Fitting a nanobody to the helices of SarZ

The surface this nanobody covers is mostly helical, with aromatic and aliphatic side chains and a few loop residues alongside. It belongs to SarZ, an HTH-type transcriptional regulator from Lactobacillales. Every structure and outcome here is computed, and none comes from an assay.

The target sequence, possibly one domain of the protein: MEQMTDTRLADQLCFSIYNTNRLFAKFYQKALEPYQLTYTQYIVLLALWEQDCKTLSDLAKELELASNTLTPLLKRLETAGWLTRCRAENDQRQLMIQLTEKRKRAKISY

The starting nanobody: QVQLQESGGGLVQAGGSLRLSCAASGNTFGFFNVGWYRQAPGKEREFVAAILILGITLYADSVKGRFTISRDNAKNTVYLQMNSLKPEDTAVYYCASIDGKYWGQGTQVTVSS

In silico complex, binder last:
């Protein structure tokens, strides 16, 4: 017999998912607060960390966010020094989003 | 798909230091958010420290200023430098992904008075 009586598998699974989501939210809020970052902003930075220099359109598709939601978020990240814009090599009207050199360097001090 | 192996545990006098290592192997693509947790006998597992991308770190209040987490991406290894150890730090230390999906088998740290 298992140590825990399984009265309702679905109820236990739902409670575990709820607790996991709550713990993730609290964890990221605490981790990101000193950097003045929201979770959505962190996910943008993660996408650029994995592959830098992306267009607004590419980021919006990857993150399943509307461009009008993403644009002001990117502006705040740029103002805070996390990213900058660069021009695409094959389309000078298209702006690419890129991590700043300071933030790239921060990962090297390990 | 990801396998985590802790090392560096042992017995140390109070005030001493240890460095734990967590080596990741297998399919580590996208495996960036790593934490250390610990569990003393008869107690719940508790968060110790985490390292995310871009130098973002988080520490439990009980270890802040004494423990330092770092990463060597070339070796897929995360380190926990533990200084000024106290008997209260005695526990099995686990390396894990932050989502809780992958866990190491643990390494014992014992701090004697």
């Amino acid at each position: 017999m298992e140590q825990m009586t399984d009265t309702r598998l679905a109820d236990q699974l739902c409670f575990s998912i709820y607790n996991t989501n709550r713990l993730f939210a609290k964890f990221y809020q605490k981790a990101l607060e000193p950097y003045q970052l929201t979770y959505t902003q962190y996910i943008v930075l993660l996408a650029l960390w994995e592959q830098d220099c992306k267009t607004l359109s590419d980021l919006a598709k990857e993150l399943e966010l509307a461009s009008n939601t993403l644009t002001p978020l990117l502006k705040r990240l740029e103002t805070a020094g996390w990213l900058t814009r660069c021009r695409a090599e094959n389309d000078q009207r298209q702006l690419m989003i890129q991590l700043t050199e300071k933030r790239k360097r921060a990962k090297i001090s390990y | 798909q990801v396998q985590l192996q802790e090392s560096g545990g042992g017995l140390v006098q109070a005030g001493g230091s240890l460095r734990l290592s967590c080596a990741a192997s297998g399919n580590t693509f996208g495996f960036f958010n790593v934490g250390w947790y610990r569990q003393a006998p008869g107690k719940e597992r508790e968060f110790v420290a985490a390292i995310l991308i871009l130098g973002i770190t988080l520490y439990a209040d009980s270890v802040k200023g004494r423990f330092t987490i770092s990463r060597d991406n070339a070796k897929n290894t995360v380190y926990l430098q533990m200084n000024s150890l106290k008997p209260e730090d005695t526990a099995v230390y686990y390396c894990a992904s932050i989502d809780g999906k992958y866990w190491g088998q643990g390494t014992q740290v014992t701090v004697s008075s």

Numbering runs sequentially along each chain, without an antibody scheme. Substitutions are always in the binder, and each candidate is built on and compared with the reference, the best design so far.

Q: In CDR2, G55 makes a backbone hydrogen bond to target Y35. Is G55→D worth synthesizing for tighter binding?

A: Probably not; predicted binding looks unchanged, and the reference stays. D55 forms a salt bridge with target R105, while binder T57 takes up a backbone bond to Y35. The charge pair may only repay the cost of displacing water.

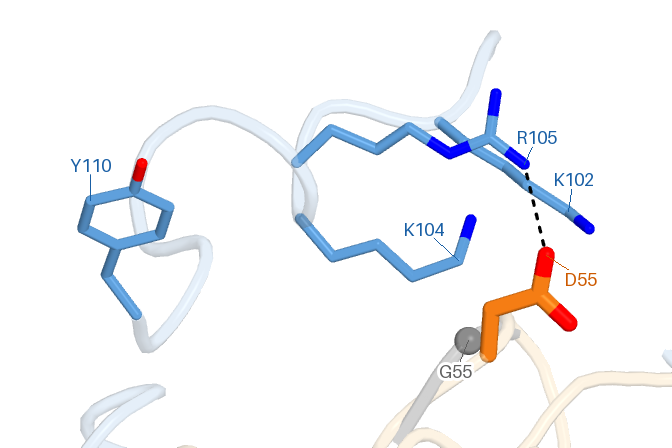
G55→D near target K102, K104, R105 and Y110, with the old residue gray, the new one orange and the target blue. Each close-up shows one of several predicted models, with close polar atoms joined by dashes; the text counts only contacts that most of the models share.

Q: Binder I53 touches target Y42, L45, L46 and W49; L54 touches L45, W49, W82 and R103; and L58 touches F27, K30 and A31. Is I53→V + L54→E + L58→G predicted to be the better binder?

A: No, it is predicted far worse, with no reliable placement. Trimming two hydrophobic side chains and charging a third probably weakens the packing.

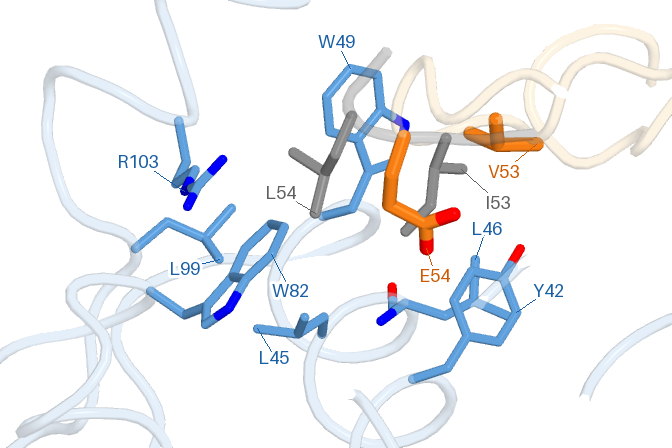
L54→E and I53→V, overlaid on the reference pose, near target Y42, L45, W49 and W82.

Q: L58 lies against target F27, K30 and A31. Is binding preserved with L58→S alone?

A: Preserved and improved, in the prediction, so this becomes the reference. S58 keeps only the A31 contact, and binder T57 gains a backbone hydrogen bond to target Y35. A smaller side chain may let this stretch settle more comfortably.

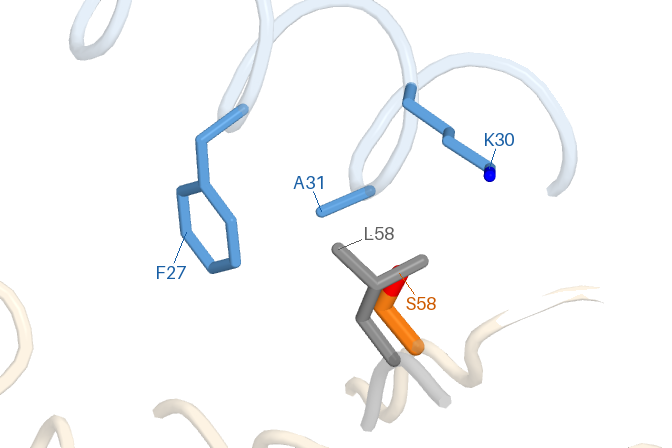
L58→S beside target F27, K30 and A31.

Q: In CDR1, N33 hydrogen-bonds to target Y42, while CDR2's L54 now meets target L45, W49, W82, L99 and R103. Assume N33→R + L54→A is introduced. Is binding predicted to drop?

A: Yes, steeply, and no dependable pose emerges. Arginine may crowd the tyrosine and alanine may leave a gap, but their effects cannot be separated.

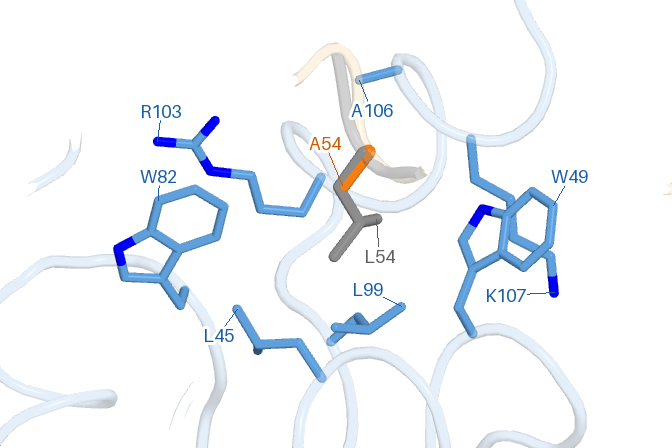
L54→A among target L45, W49, W82, L99 and R103.

Q: I53 rests on target Y42, L46 and W49, while D99 in the binder's CDR3 has no consistent partner. Is I53→R + D99→F enhancing, neutral or detrimental for affinity?

A: Strongly detrimental, as computed. The binder's position is too uncertain for contacts to explain why.

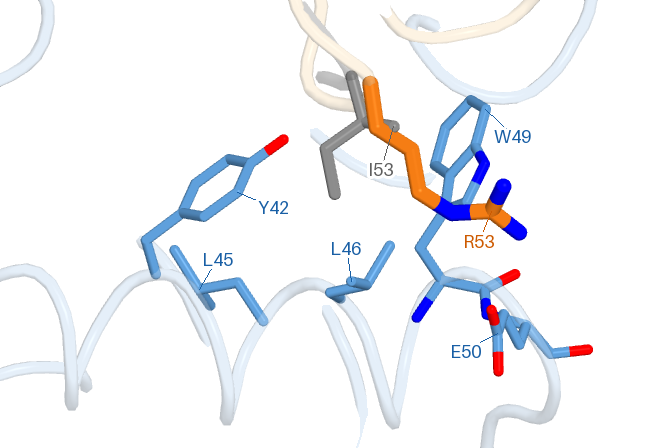
I53→R, overlaid on the reference pose, near target Y42, L46, W49 and E50.

Q: N33 bonds to target Y42, L54 sits by target W49 and W82, and CDR2's I56 touches target L32, Y35, Y42 and W82. Would N33→V + L54→P + I56→L hurt how the binder sticks?

A: Yes, it is predicted to hurt badly, leaving no trustworthy pose. Valine's side chain cannot hydrogen-bond and proline restricts the backbone, so either could contribute.

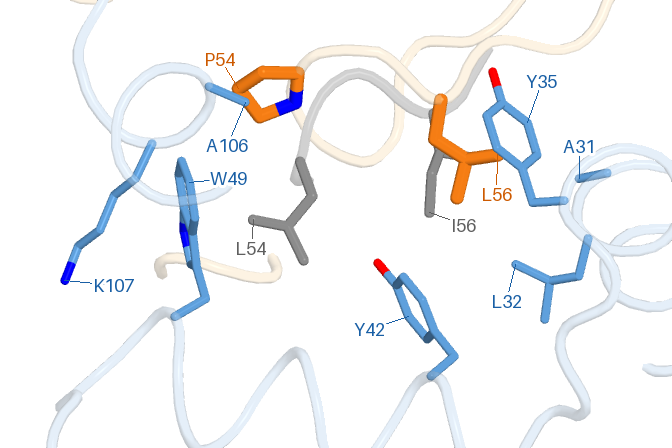
L54→P and I56→L, overlaid on the reference pose, near target L32, Y35, Y42 and W49.

Q: I53 and L54 cover the target patch around W49, and S58 touches target A31. Is I53→V + L54→G + S58→P worth making for tighter binding?

A: No, it is expected to bind worse. V53 touches target L46 and W49 and makes a backbone bond to Y42, P58 meets target F27 and A31, and G54 holds nothing consistently. The binder shifts, losing its L52, I56 and T57 contacts with target Y42, L32 and Y35, respectively. The missing leucine is a plausible cause, though it is not isolated.

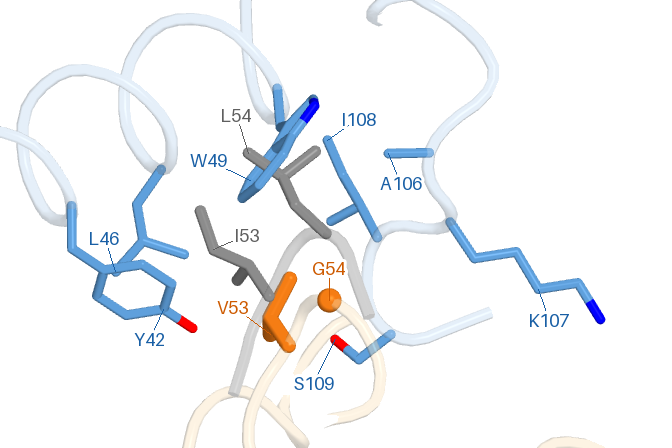
I53→V and L54→G near target Y42, L46, W49 and A106.

Q: In CDR2, L52 nestles against target F27, Y28 and Y42, while I53 and L54 share target W49. Is L52→A + I53→E + L54→A predicted to bind better?

A: No, it is predicted much worse, without a settled pose. Losing three consecutive large hydrophobic side chains likely strips the loop of its packing surface.

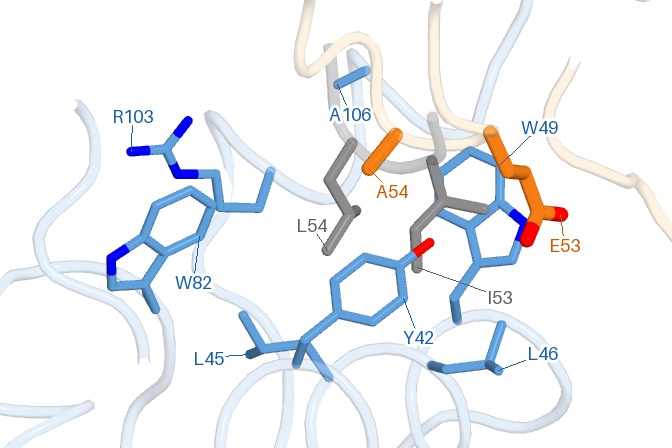
L54→A and I53→E, overlaid on the reference pose, near target Y42, L45, L46 and W49.

Q: L52 contacts the aromatic target residues F27, Y28 and Y42. Is binding preserved with L52→R?

A: No, predicted binding is greatly reduced, and the binder cannot be placed reliably. A long, charged side chain probably fits poorly among these rings.

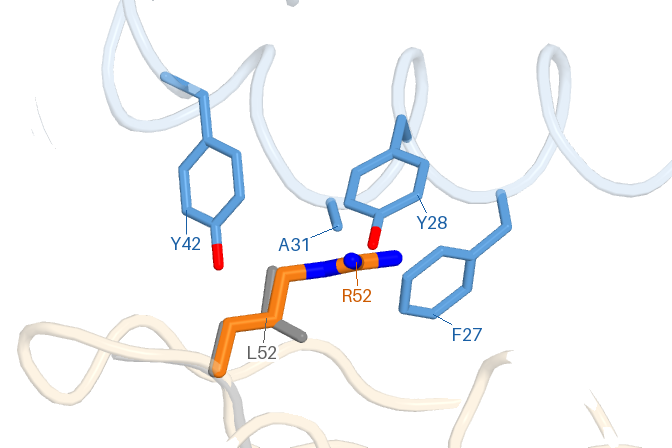
L52→R, overlaid on the reference pose, near target F27, Y28, A31 and Y42.

Q: Assume L52→I is introduced against those same three target aromatics. Is binding predicted to drop?

A: Yes, sharply, again with no convincing pose. Isoleucine matches leucine in size and greasiness but branches nearer the backbone, which suggests that shape matters here.

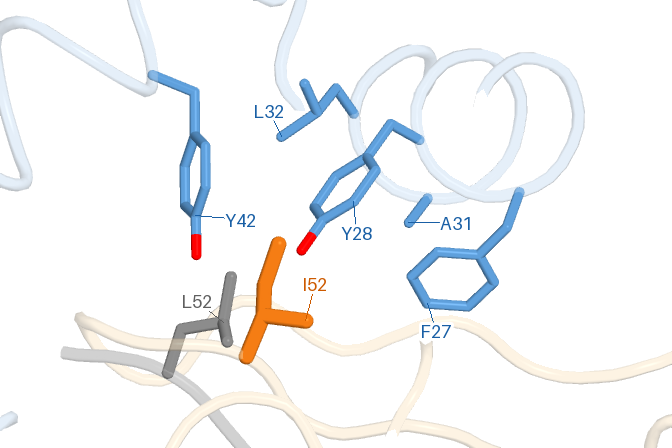
L52→I beside target F27, Y28, A31, L32 and Y42.

Q: N33 bonds to target Y42, G55 has a backbone bond to target Y35, and binder D99 lacks a steady contact. How does N33→D + G55→D + D99→F classify: enhancing, neutral or detrimental?

A: Enhancing, by prediction, and all three enter the reference. D33 hydrogen-bonds to and lies against target Y28 and Y42, D55 keeps the backbone bond, and F99 reaches target F24. Carboxylates accept hydrogen bonds well from tyrosines, and phenylalanines pack well together. Since G55→D alone looks neutral in the starting design, the other two may matter more, but neither is tested alone.

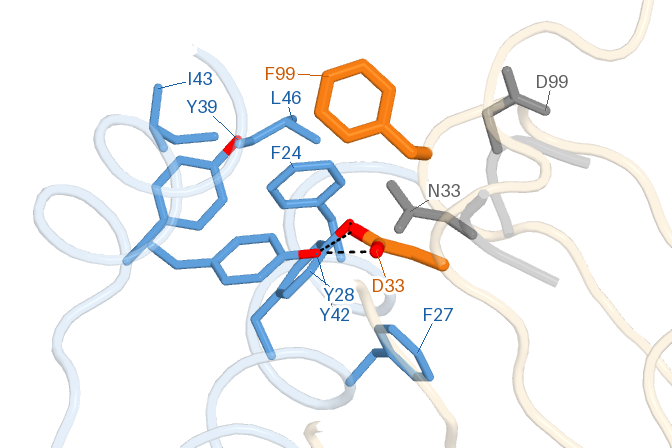
N33→D and D99→F near target F24, F27, Y28 and Y42.

Q: In CDR1, F32 leans on target L46 and W49. Would F32→L hurt binding?

A: Yes, it is predicted to hurt. The new leucine keeps W49 but loses L46, perhaps because it lacks the ring's reach.

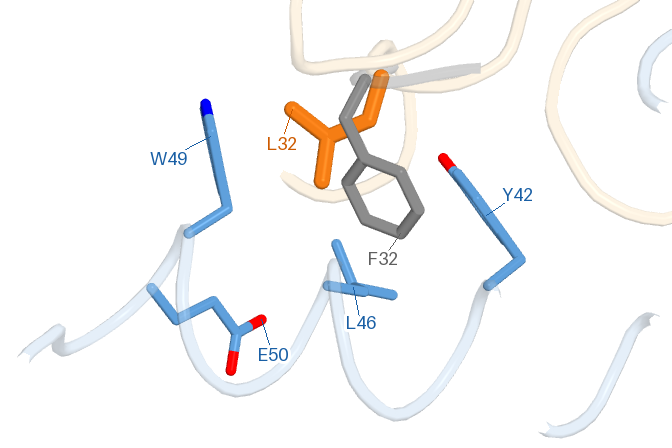
F32→L beside target Y42, L46, W49 and E50.

Q: In this reference, L54 touches target L45, W82 and L99. Is L54→V worth synthesizing for a tighter hold?

A: No, it is modelled as a worse binder. The pose moves, and V54 meets target W49, W82 and R103. The shorter side chain may be unable to reach L45 and L99.

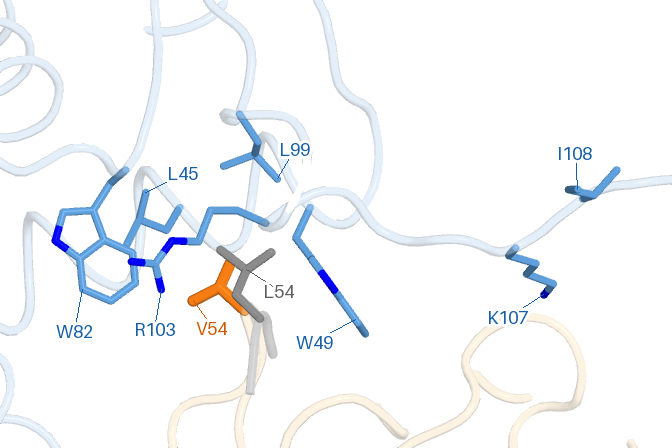
L54→V among target L45, W49, W82, L99 and R103.

Q: CDR1's G35 only grazes target F27, while L52 now contacts target F27, Y28, A31, L32 and Y42. Is G35→T + L52→I predicted to be the better binder?

A: No, it is predicted far worse. In a shifted pose, T35 has no stable partner and I52 touches only target Y35. Binder F99 picks up target F27, A31 and Y42, but D33 loses both tyrosine hydrogen bonds. L52→I is the likelier culprit, given its earlier result alone.

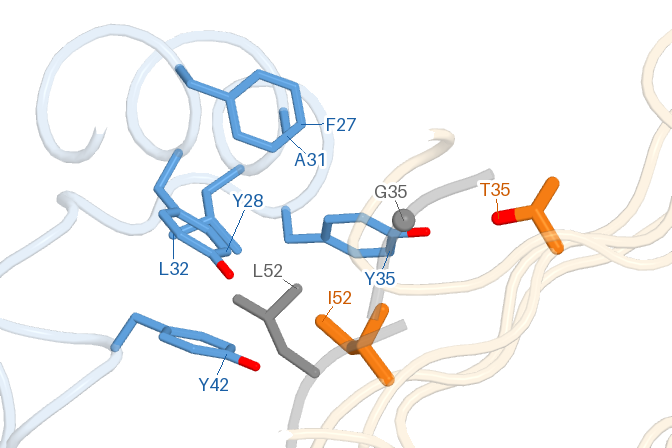
L52→I and G35→T near target F27, Y28, Y35 and Y42.

Q: CDR2's A50 sits against target F27, and S58 touches target A31 and hydrogen-bonds to the backbone of target K30. Is binding preserved with A50→K + S58→D?

A: No, computed binding falls a long way, with no clear pose. Lysine may be too large and polar beside F27, and aspartate cannot normally donate a hydrogen bond as serine can.

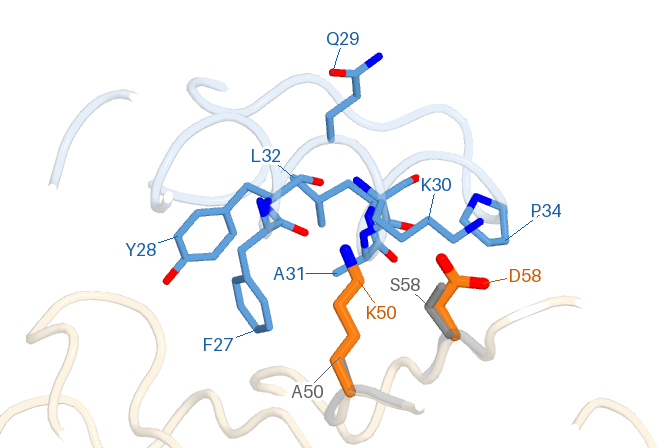
A50→K and S58→D, overlaid on the reference pose, near target F27, K30, A31 and P34.

Q: D55 has its backbone bond to target Y35, and I56 contacts target Y35, Y42 and W82. Assume D55→Y + I56→K is introduced. Is binding predicted to drop?

A: Yes, heavily, and the binder's placement becomes uncertain. Burying lysine's charge could be costly, though the bulky tyrosine may also contribute.

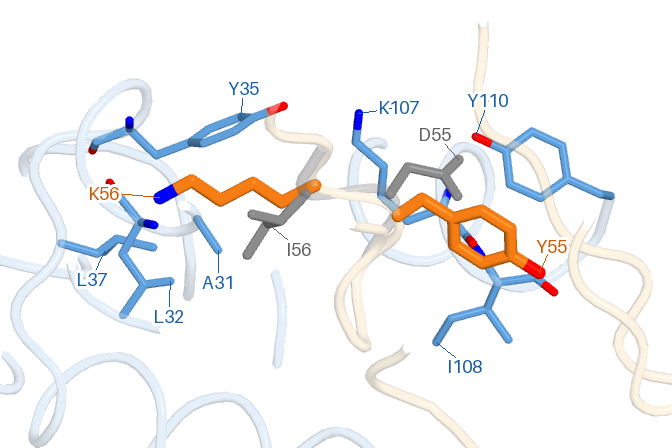
I56→K and D55→Y, overlaid on the reference pose, near target L32, Y35 and L37.

Q: L54 fits against target L45, W82 and L99. Is L54→F enhancing, neutral or detrimental?

A: Detrimental, in the prediction. F54 keeps those partners and adds target W49 and R103, while binder F29 and I98 gain target E50 and Y28, respectively. However, I56 loses target Y42 and W82, and T57 loses its bond to target Y35. The ring seems to gain contacts at its neighbors' expense.

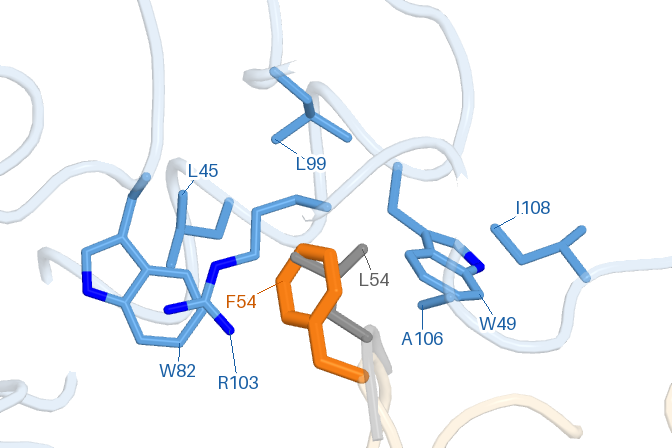
L54→F among target L45, W49, W82, L99 and R103.

Q: I53 makes a backbone bond to target Y42 and touches Y42, L45, L46 and W49, while I56 meets target Y35, Y42 and W82. Would I53→R + I56→L hurt binding?

A: No, it is actually predicted to help, and it becomes the reference. R53 keeps the backbone bond and the L46 contact and adds another hydrogen bond to Y42, while L56 retains isoleucine's partners. As the pose shifts, L54 trades target W82 for L46, S58 bonds to the backbone of target A31, and F32 lets go of target L46 and W49. The new hydrogen bonding may outweigh those losses, but neither substitution can be credited alone. Both appear in much poorer earlier candidates, so their value apparently depends on the surrounding sequence.

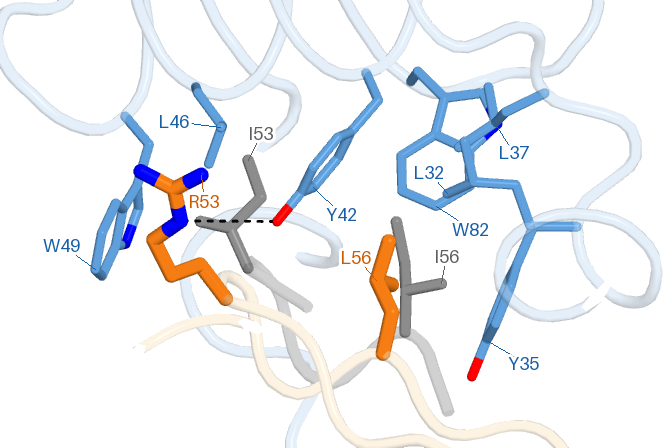
I56→L and I53→R near target Y35, Y42, L46 and W82.

That candidate is the best overall, carrying N33→D + I53→R + G55→D + I56→L + L58→S + D99→F. It is predicted to bind far better than the start, with moderate confidence in the modelled interface.

The final sequence: QVQLQESGGGLVQAGGSLRLSCAASGNTFGFFDVGWYRQAPGKEREFVAAILRLDLTSYADSVKGRFTISRDNAKNTVYLQMNSLKPEDTAVYYCASIFGKYWGQGTQVTVSS

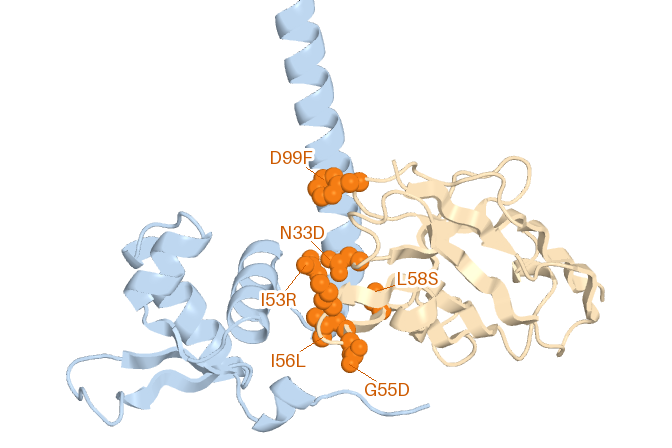
The final complex, with the target pale blue, the binder pale orange and the side chains that differ from the start as orange spheres.

Against SarZ, the predictions favor an interface carried mainly by CDR2. They prefer leucine at binder position 52, among target F27, Y28 and Y42, and at 54, by target L45 and W49. Even isoleucine fares badly at 52, and both valine and phenylalanine fall short at 54. The favored design also has alanine at 50, an aliphatic side chain at 56 and a small serine at 58, with framework F47 and CDR3's I98 helping to cover target F27.

Polar groups appear most useful at the target's tyrosines: binder D33 bonds to Y28 and Y42, R53 to Y42, and T57 through a backbone bond to Y35. D33 and R53, like F99, are supported only in combination with other substitutions. The predictions argue against arginine at 52 and against reshaping either key leucine, and, less directly, against charges at 50, 54 or 56 and against stripping several hydrophobic side chains from CDR2 at once.